Substitutions in a nanobody designed against a bacterial acyltransferase

The target, a bacterial acyltransferase: MKCATGGGRRAGKDVYKTIHIKEKCWIGAEVLILPGVTIGKGCVVAAGAIVTTDVEENTMVAGVPARIIKRLPVL

The starting nanobody, numbered sequentially like the target: QVKLQQSGGGLVQPGGSLRLSCAASESVSGFYEMGWYRQAPGNQRELVATIDILGNIEYADSVKGRFTISRDNAKNTVYLQMNNLEPGDTAVYYCNLRVYGRYGRVYDYWGQGTQVTVSS

In silico complex, binder last:
């Protein structure tokens, strides 16, 4: 996903940041992930979370802003 | 509101086995885990085992290798197979359903409890 942050008099300069979601993740309904965020493998993102920073692998996050609520075992 | 119905438990000699069951009255949407906690007289309730919808399992160190948690998704039921029971396993065992909701909210539902007694 790319996010444009225009700032000039003419069509502003776009800033492109990607979202990376690694394998084996469970992403709940109505999650918002900001541009440039990487969600590591084996993560759980609870429903309604707003993810503003990278999520380390095998981690469950929830809330607004998303915070770690538990570590998950490596499968 | 979801209800948890436990079955199993009872009195057994050291070295014996028991199987606990816990059925949820309805399926749960979202991310959740089920499992057991136990409480002996005079102690705090402690984790025994959990399993989540992805199959991630956690055991207390004191039961690893002796207890096995499993799930039957079609029946909304989890099982705890308890082998090689010791007197220290004597406790009331409570089934738990933990649902991870929106905005970081966590909802815990508890079964009625079942007594497990290990004594000669």
């Amino acid at each position: 996903m790319k996010c444009a942050t225009g700032g000039g008099r003419r069509a502003g300069k776009d800033v492109y940041k990607t979202i990376h979601i690694k394998e084996k993740c469970w992403i709940g309904a109505e999650v918002l992930i900001l541009p440039g965020v990487t969600i590591g493998k084996g993560c759980v993102v609870a429903a309604g979370a707003i993810v503003t920073t990278d999520v380390e692998e095998n981690t469950m996050v929830a809330g607004v802003p998303a915070r770690i609520i538990k570590r998950l075992p490596v499968l | 509101q979801v209800k948890l119905q436990q079955s199993g438990g009872g009195l057994v000699q050291p070295g014996g086995s028991l199987r606990l069951s816990c059925a949820a009255s309805e399926s749960v949407s979202g991310f959740y885990e089920m499992g057991w906690y136990r409480q002996a007289p005079g102690n705090q309730r402690e984790l025994v085992a959990t399993i989540d919808i992805l199959g991630n399992i956690e055991y207390a160190d004191s039961v690893k290798g002796r207890f096995t948690i499993s799930r039957d998704n079609a029946k909304n039921t989890v099982y705890l197979q308890m082998n090689n029971l010791e007197p220290g396993d004597t406790a009331v065992y409570y089934c738990n359903l933990r649902v991870y909701g929106r905005y970081g909210r966590v909802y815990d539902y508890w079964g009625q409890g079942t007594q497990v007694t290990v004594s000669s």

All structures and changes in binding described here came from computation, not from measurement.

The first mutant combined E58L in the nanobody's CDR2 with Y100A in CDR3. E58 had only grazed target K70, whereas Y100 lay against target M60 and I69. Predicted affinity was lower, and the starting design was kept. The mutant could not be placed on the target with confidence. Stripping an aromatic ring from two hydrophobic side chains seemed the likelier cost, though the two substitutions were not separated.

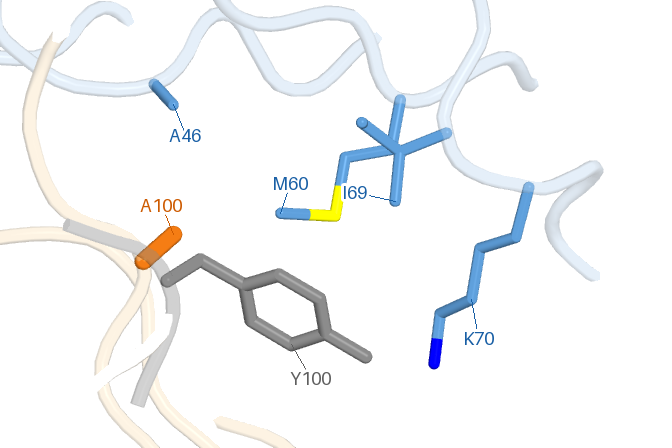
Y100A beside target M60, I69 and K70, with the old side chain in gray, the new one in orange and target residues in blue. Each close-up shows one of several predicted models, with close polar atoms joined by dashes; the discussion ignores those that don't recur across predictions.

Next came L54R in CDR2 and G101M in CDR3. The leucine had rested on target W26, and the glycine had brushed target A46 and A47. Predicted affinity was about the same, so neither was adopted. There was no reliable model of the complex to explain this. Both long side chains may have been tolerated, or a gain at one position may have hidden a loss at the other.

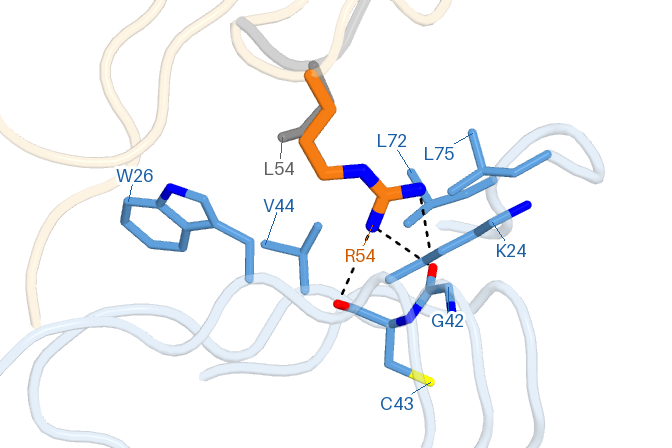
L54R with target K24, W26, V44 and L72.

R102Y and G104A both fell in CDR3. R102 had formed a salt bridge with target E30 and leaned on target A47, while G104 had scarcely reached target A62 and G63. The pair gave a higher predicted affinity and became the best design so far. Y102 hydrogen-bonded to target E30 and packed against it, A47 and G48, and the new methyl of A104 sat on target A62. Tyrosine probably suited this spot because it kept a polar link to the carboxylate while laying a flat ring over small residues. The alanine may also have steadied the loop, and the credit could not be divided.

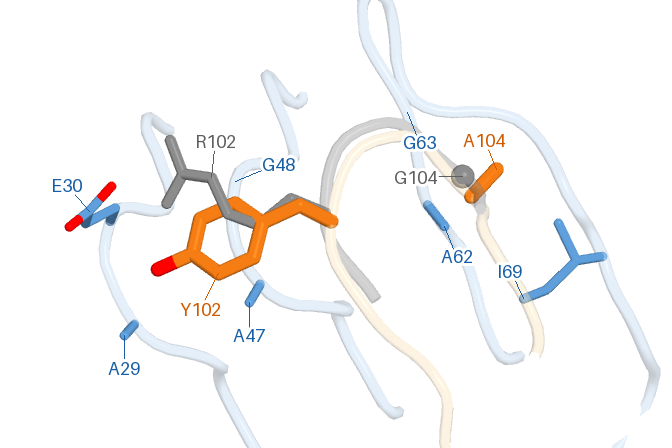
R102Y and G104A with target E30, A47, G48 and A62.

On that background, L54I altered the side chain lying on target W26, and Y102L replaced the tyrosine that engaged target E30, A47 and G48. Predicted affinity fell, and the mutant was set aside. Its binding geometry was uncertain. Leucine at 102 could offer neither a hydroxyl to the glutamate nor a flat face, a plausible reason for the loss, although the branching of isoleucine at 54 may have contributed.

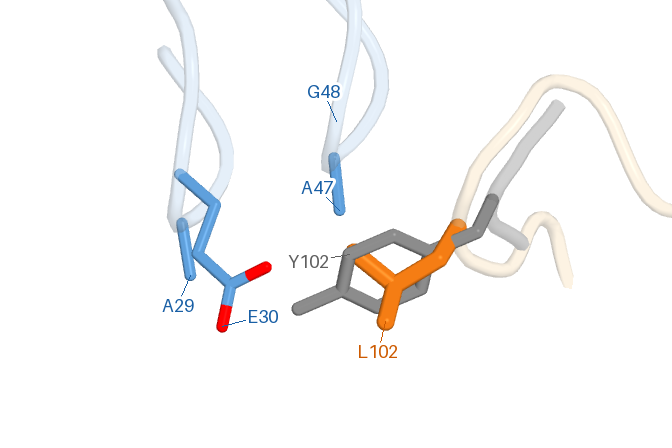
Y102L with target A29, E30, A47 and G48.

I57T changed a CDR2 residue that made only glancing contact with target P73. It left predicted affinity essentially unchanged and was not retained. The threonine touched the proline just as lightly, suggesting that this position contributed little to the interface.

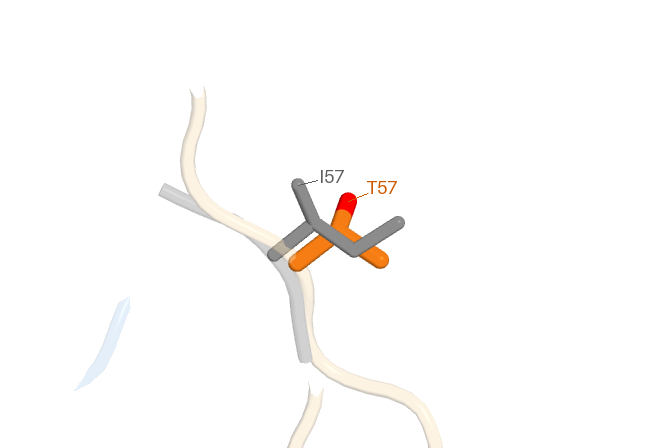
I57T, with no target residue near enough to be drawn.

F31M in CDR1 was paired with G101R. F31 had nestled against target W26, V44 and M60, and G101 lay at the edge of target A46 and A47. Here predicted affinity was much lower, and no dependable pose emerged. A flexible methionine may have covered the hydrophobic patch less well than a rigid ring did, and arginine would have brought bulk and charge close to two alanines. Either could have accounted for the drop.

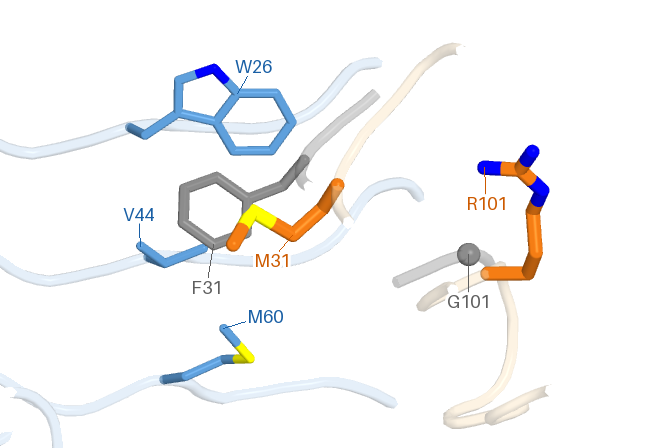
F31M and G101R with target W26, V44 and M60.

N56Y put an aromatic ring in CDR2, where the asparagine had been lying against target P73 and L75. The result was a lower predicted affinity. A proline and a leucine might have seemed good partners for tyrosine, but its broad, rigid ring perhaps did not fit there. Without a trustworthy model of the complex, that remained a guess.

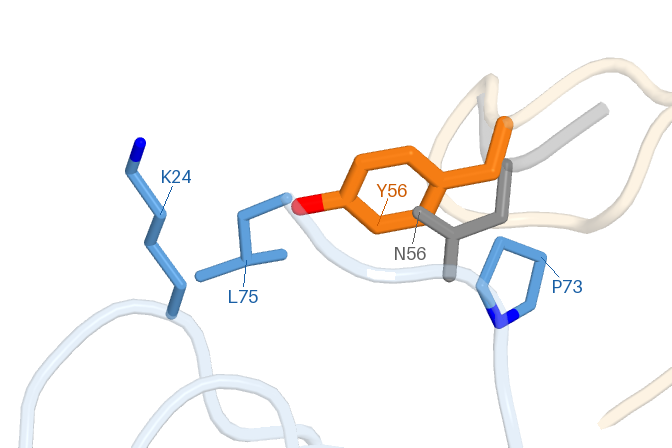
N56Y with target K24, P73 and L75.

F31V and L54S shortened two side chains that shared target W26, the phenylalanine also reaching target V44 and M60. Predicted affinity dropped sharply, and the mutant had no well-defined placement. Both substitutions removed nonpolar surface from around the same tryptophan, so the likely explanation was poorer burial of its indole ring.

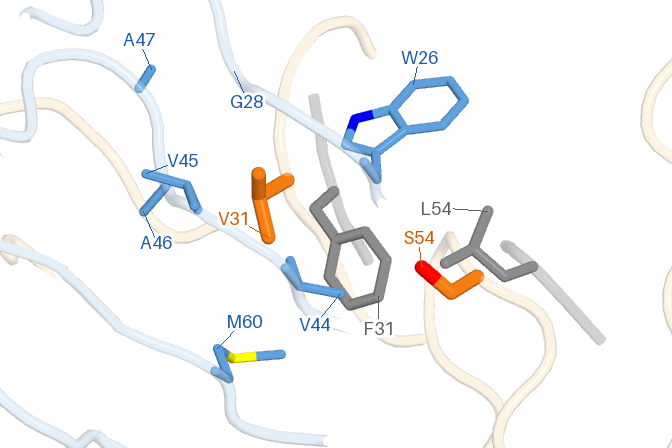
F31V and L54S with target W26, V44, A46 and M60.

Y103W enlarged a CDR3 aromatic that, in the best design so far, only skimmed target A47 and G63. Predicted affinity hardly moved, and the tyrosine stayed. The tryptophan made similarly faint contact, now with target G63 and V64. Apparently there was no pocket here for a larger ring to fill.

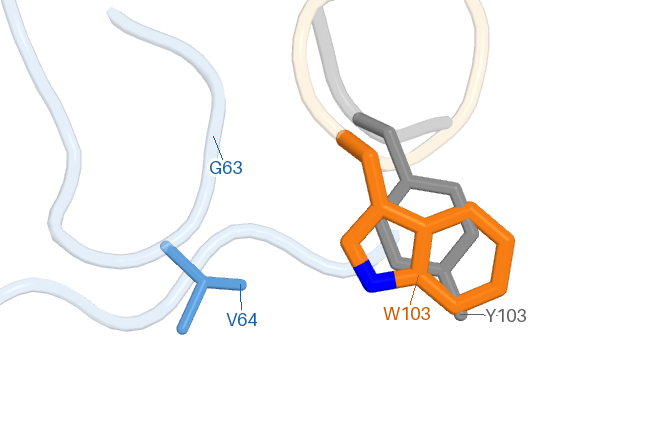
Y103W with target G63 and V64.

G101M was then combined with A104T. The glycine had been just within reach of target A46 and A47, and the alanine had packed on target A62. Predicted affinity was far lower, with no convincing pose. Since G101M had appeared earlier without a net penalty, suspicion fell on the branched threonine, which may have been too large beside target A62. That earlier mutant had a different background and second substitution, however, so the comparison was loose.

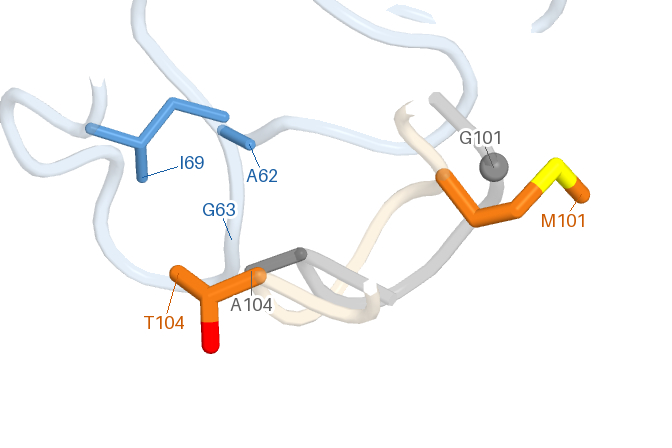
A104T and G101M with target A62, G63 and I69.

F31Y added a hydroxyl to the ring that sat on target W26, V44 and M60, and I57V trimmed the residue grazing target P73. This mutant had lower predicted affinity, and its position on the target was unresolved. Position 57 had already accepted threonine, which has much the same shape as valine. The hydroxyl at 31 was therefore the more likely cause, perhaps because it was forced into nonpolar surroundings.

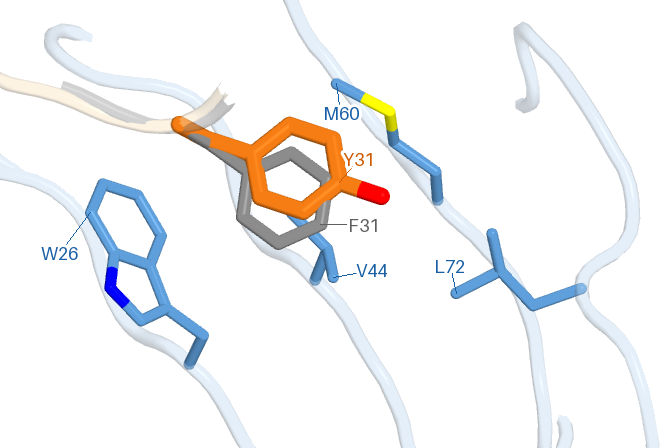
F31Y with target W26, V44, M60 and L72.

G101Y and A104L introduced bulk at two CDR3 positions, one that had lightly touched target A46 and A47 and one that had rested on target A62. A large fall in predicted affinity followed, and the complex could not be modelled reliably. Crowding was a reasonable inference, as both mutants that went beyond alanine at 104 fared badly. Both had also replaced G101, though, so lost backbone freedom there could have played a part.

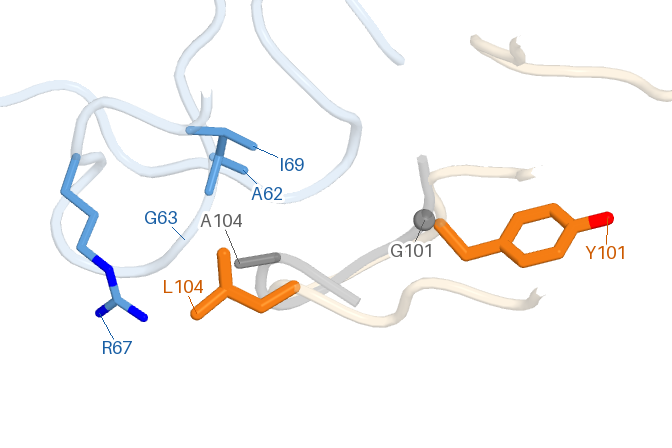
A104L and G101Y with target A62, G63, R67 and I69.

G55E and N56R changed neighbours in CDR2. G55 had no persistent contact with the target, and N56 lay on target P73 and L75. Predicted affinity was much higher, making this the best design so far. R56 hydrogen-bonded to the backbone of target G42 and P73 and packed along target L72, P73 and L75. Nanobody E58 also settled against target P73, while E55 still made no lasting contact.

Arginine probably fitted where tyrosine had not because its flexible stem could follow the nonpolar side chains while its guanidinium reached backbone carbonyls. The contacts pointed to R56, but an indirect effect of E55 on the loop could not be excluded.

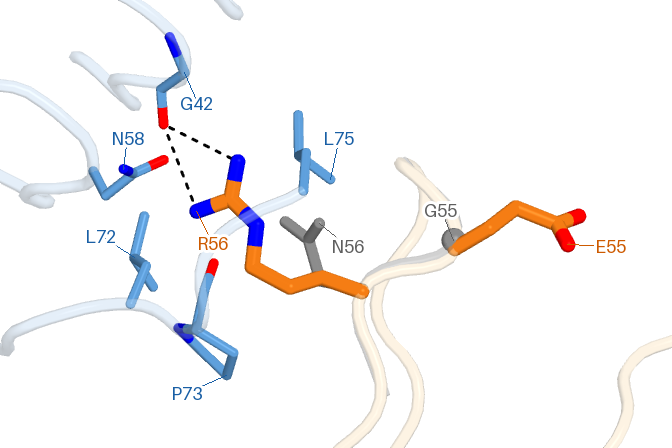
N56R and G55E with target G42, L72, P73 and L75.

With those two in place, I53P replaced a CDR2 isoleucine that leaned on target W26. Predicted affinity rose, and the proline was carried forward. It packed on the same tryptophan, so the contacts alone did not explain the gain. Proline rings often stack well on aromatics, and the restricted backbone may have helped hold CDR2 in its bound shape.

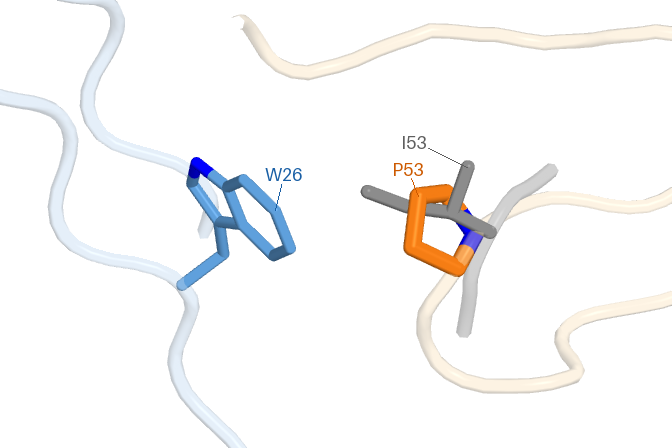
I53P with target W26.

G30L gave a side chain to a CDR1 position that had been in only marginal contact with target W26. The mutant came out higher in predicted affinity and took over as the best design so far. The leucine touched target W26 and A47, both lightly. Such slender contacts hardly accounted for the improvement, which may have come from a little extra nonpolar cover or from a less flexible loop next to nanobody F31.

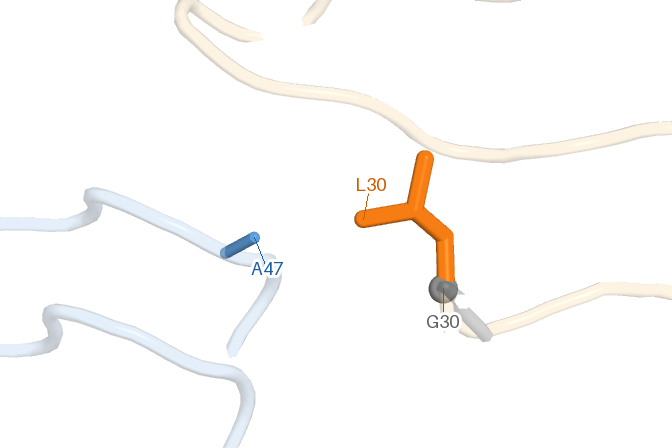
G30L with target A47.

Y102G removed the side chain that hydrogen-bonded to target E30 and packed on it, A47 and G48. Predicted affinity went down, so the tyrosine was kept. The glycine retained only a faint contact with target A47. As a single substitution, this showed that the tyrosine mattered in the predictions, in keeping with the earlier leucine mutant, although it did not distinguish the hydroxyl's contribution from the ring's.

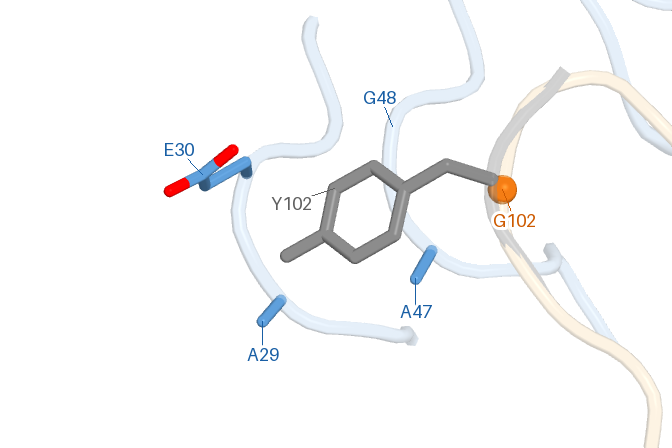
Y102G with target A29, E30, A47 and G48.

F31V was next paired with L54F. F31 had covered target W26, V44 and M60, and L54 by now touched target L75 as well as W26. Predicted affinity was lower than for the best design so far. V31 kept target W26 and V44 and picked up A46 but lost M60, while F54 kept target W26 and lost L75. Elsewhere, nanobody Y32 and D52 came to lie on target W26, and Y100 formed a hydrogen bond to target K70. The interface seemed to have rearranged, with the new contacts failing to make up for the original fit.

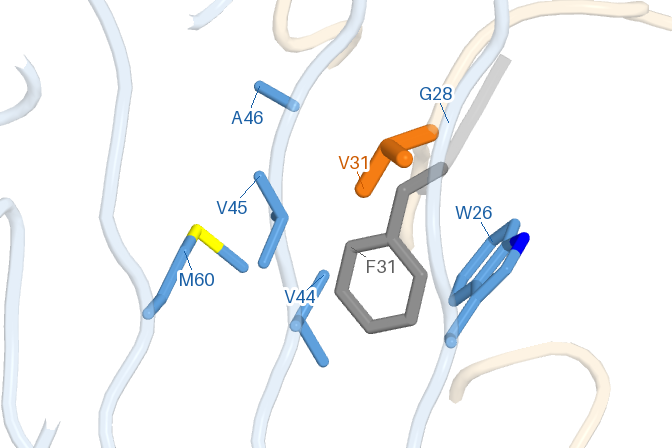
F31V with target W26, V44, A46 and M60.

F31N made the residue on target W26, V44 and M60 polar, and E58I made the one on target P73 hydrophobic. This pair had a much lower predicted affinity. I58 still packed on the proline, whereas N31 held on to target W26 and V44 but no longer reached M60. Placing a small amide on a hydrophobic patch was probably the main cost, though losing the charge at 58 may have added to it.

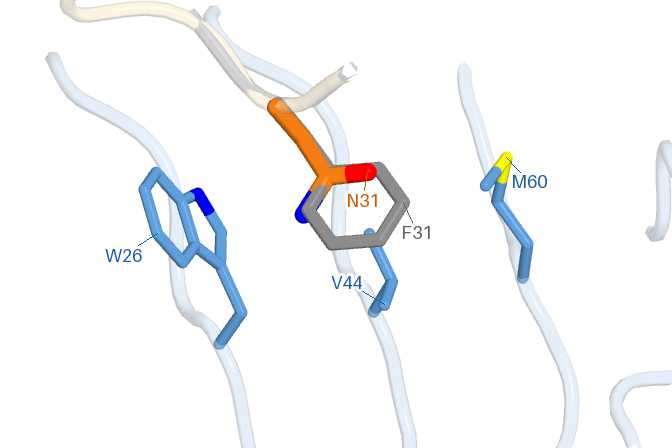
F31N with target W26, V44 and M60.

P53W exchanged the proline lying on target W26 for a tryptophan. Predicted affinity fell steeply. The new side chain still packed on target W26, so no lost partner explained the result. The indole may have been too large to fit without shifting its neighbours, and any stiffening of the loop by proline would have gone. With isoleucine also behind proline, a compact, constrained residue seemed to suit this position.

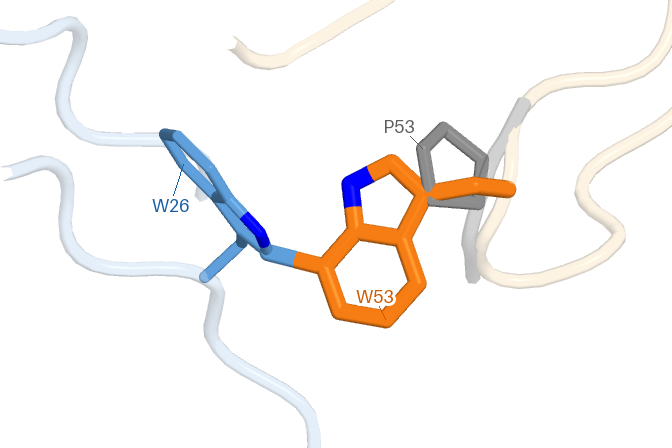
P53W with target W26.

The best design overall was the one completed by G30L, which also carried I53P, G55E, N56R, R102Y and G104A. Its predicted affinity was far higher than that of the starting nanobody, and its interface was modelled with confidence.

The final sequence: QVKLQQSGGGLVQPGGSLRLSCAASESVSLFYEMGWYRQAPGNQRELVATIDPLERIEYADSVKGRFTISRDNAKNTVYLQMNNLEPGDTAVYYCNLRVYGYYARVYDYWGQGTQVTVSS

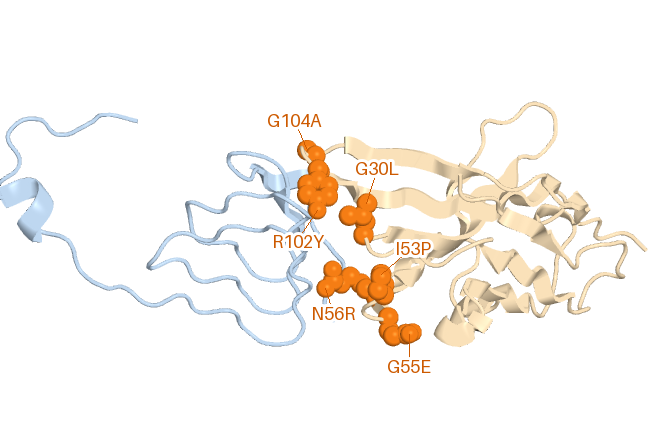
The whole final complex, with the target in pale blue, the nanobody in pale orange and the side chains that differ from the start as orange spheres.

Taken together, the predictions favored close nonpolar cover of target W26, V44 and M60. Phenylalanine at nanobody position 31 reached all of these, and every mutant that replaced it had lower predicted affinity, although each carried a second substitution. Around target W26, the favored arrangement also had proline at 53, leucine at 54 and a leucine at the rim at 30. Nanobody Y100 extended the hydrophobic contact over target M60 and I69, and E33 kept a salt bridge to target K70 that was never tested by substitution.

On either side, the predictions favored side chains that could both pack and hydrogen-bond. These were arginine at 56, introduced with E55, against target L72, P73 and L75 and the nearby backbone, and tyrosine at 102 against target E30, A47 and G48. Small residues looked safest at 101 and 104, with alanine at 104 meeting target A62, while the single substitutions at 57 and 103 made little difference. The predictions argued against a smaller or more polar residue at 31, tryptophan at 53, tyrosine at 56, removing the ring at 102, and enlarging 101 and 104 together.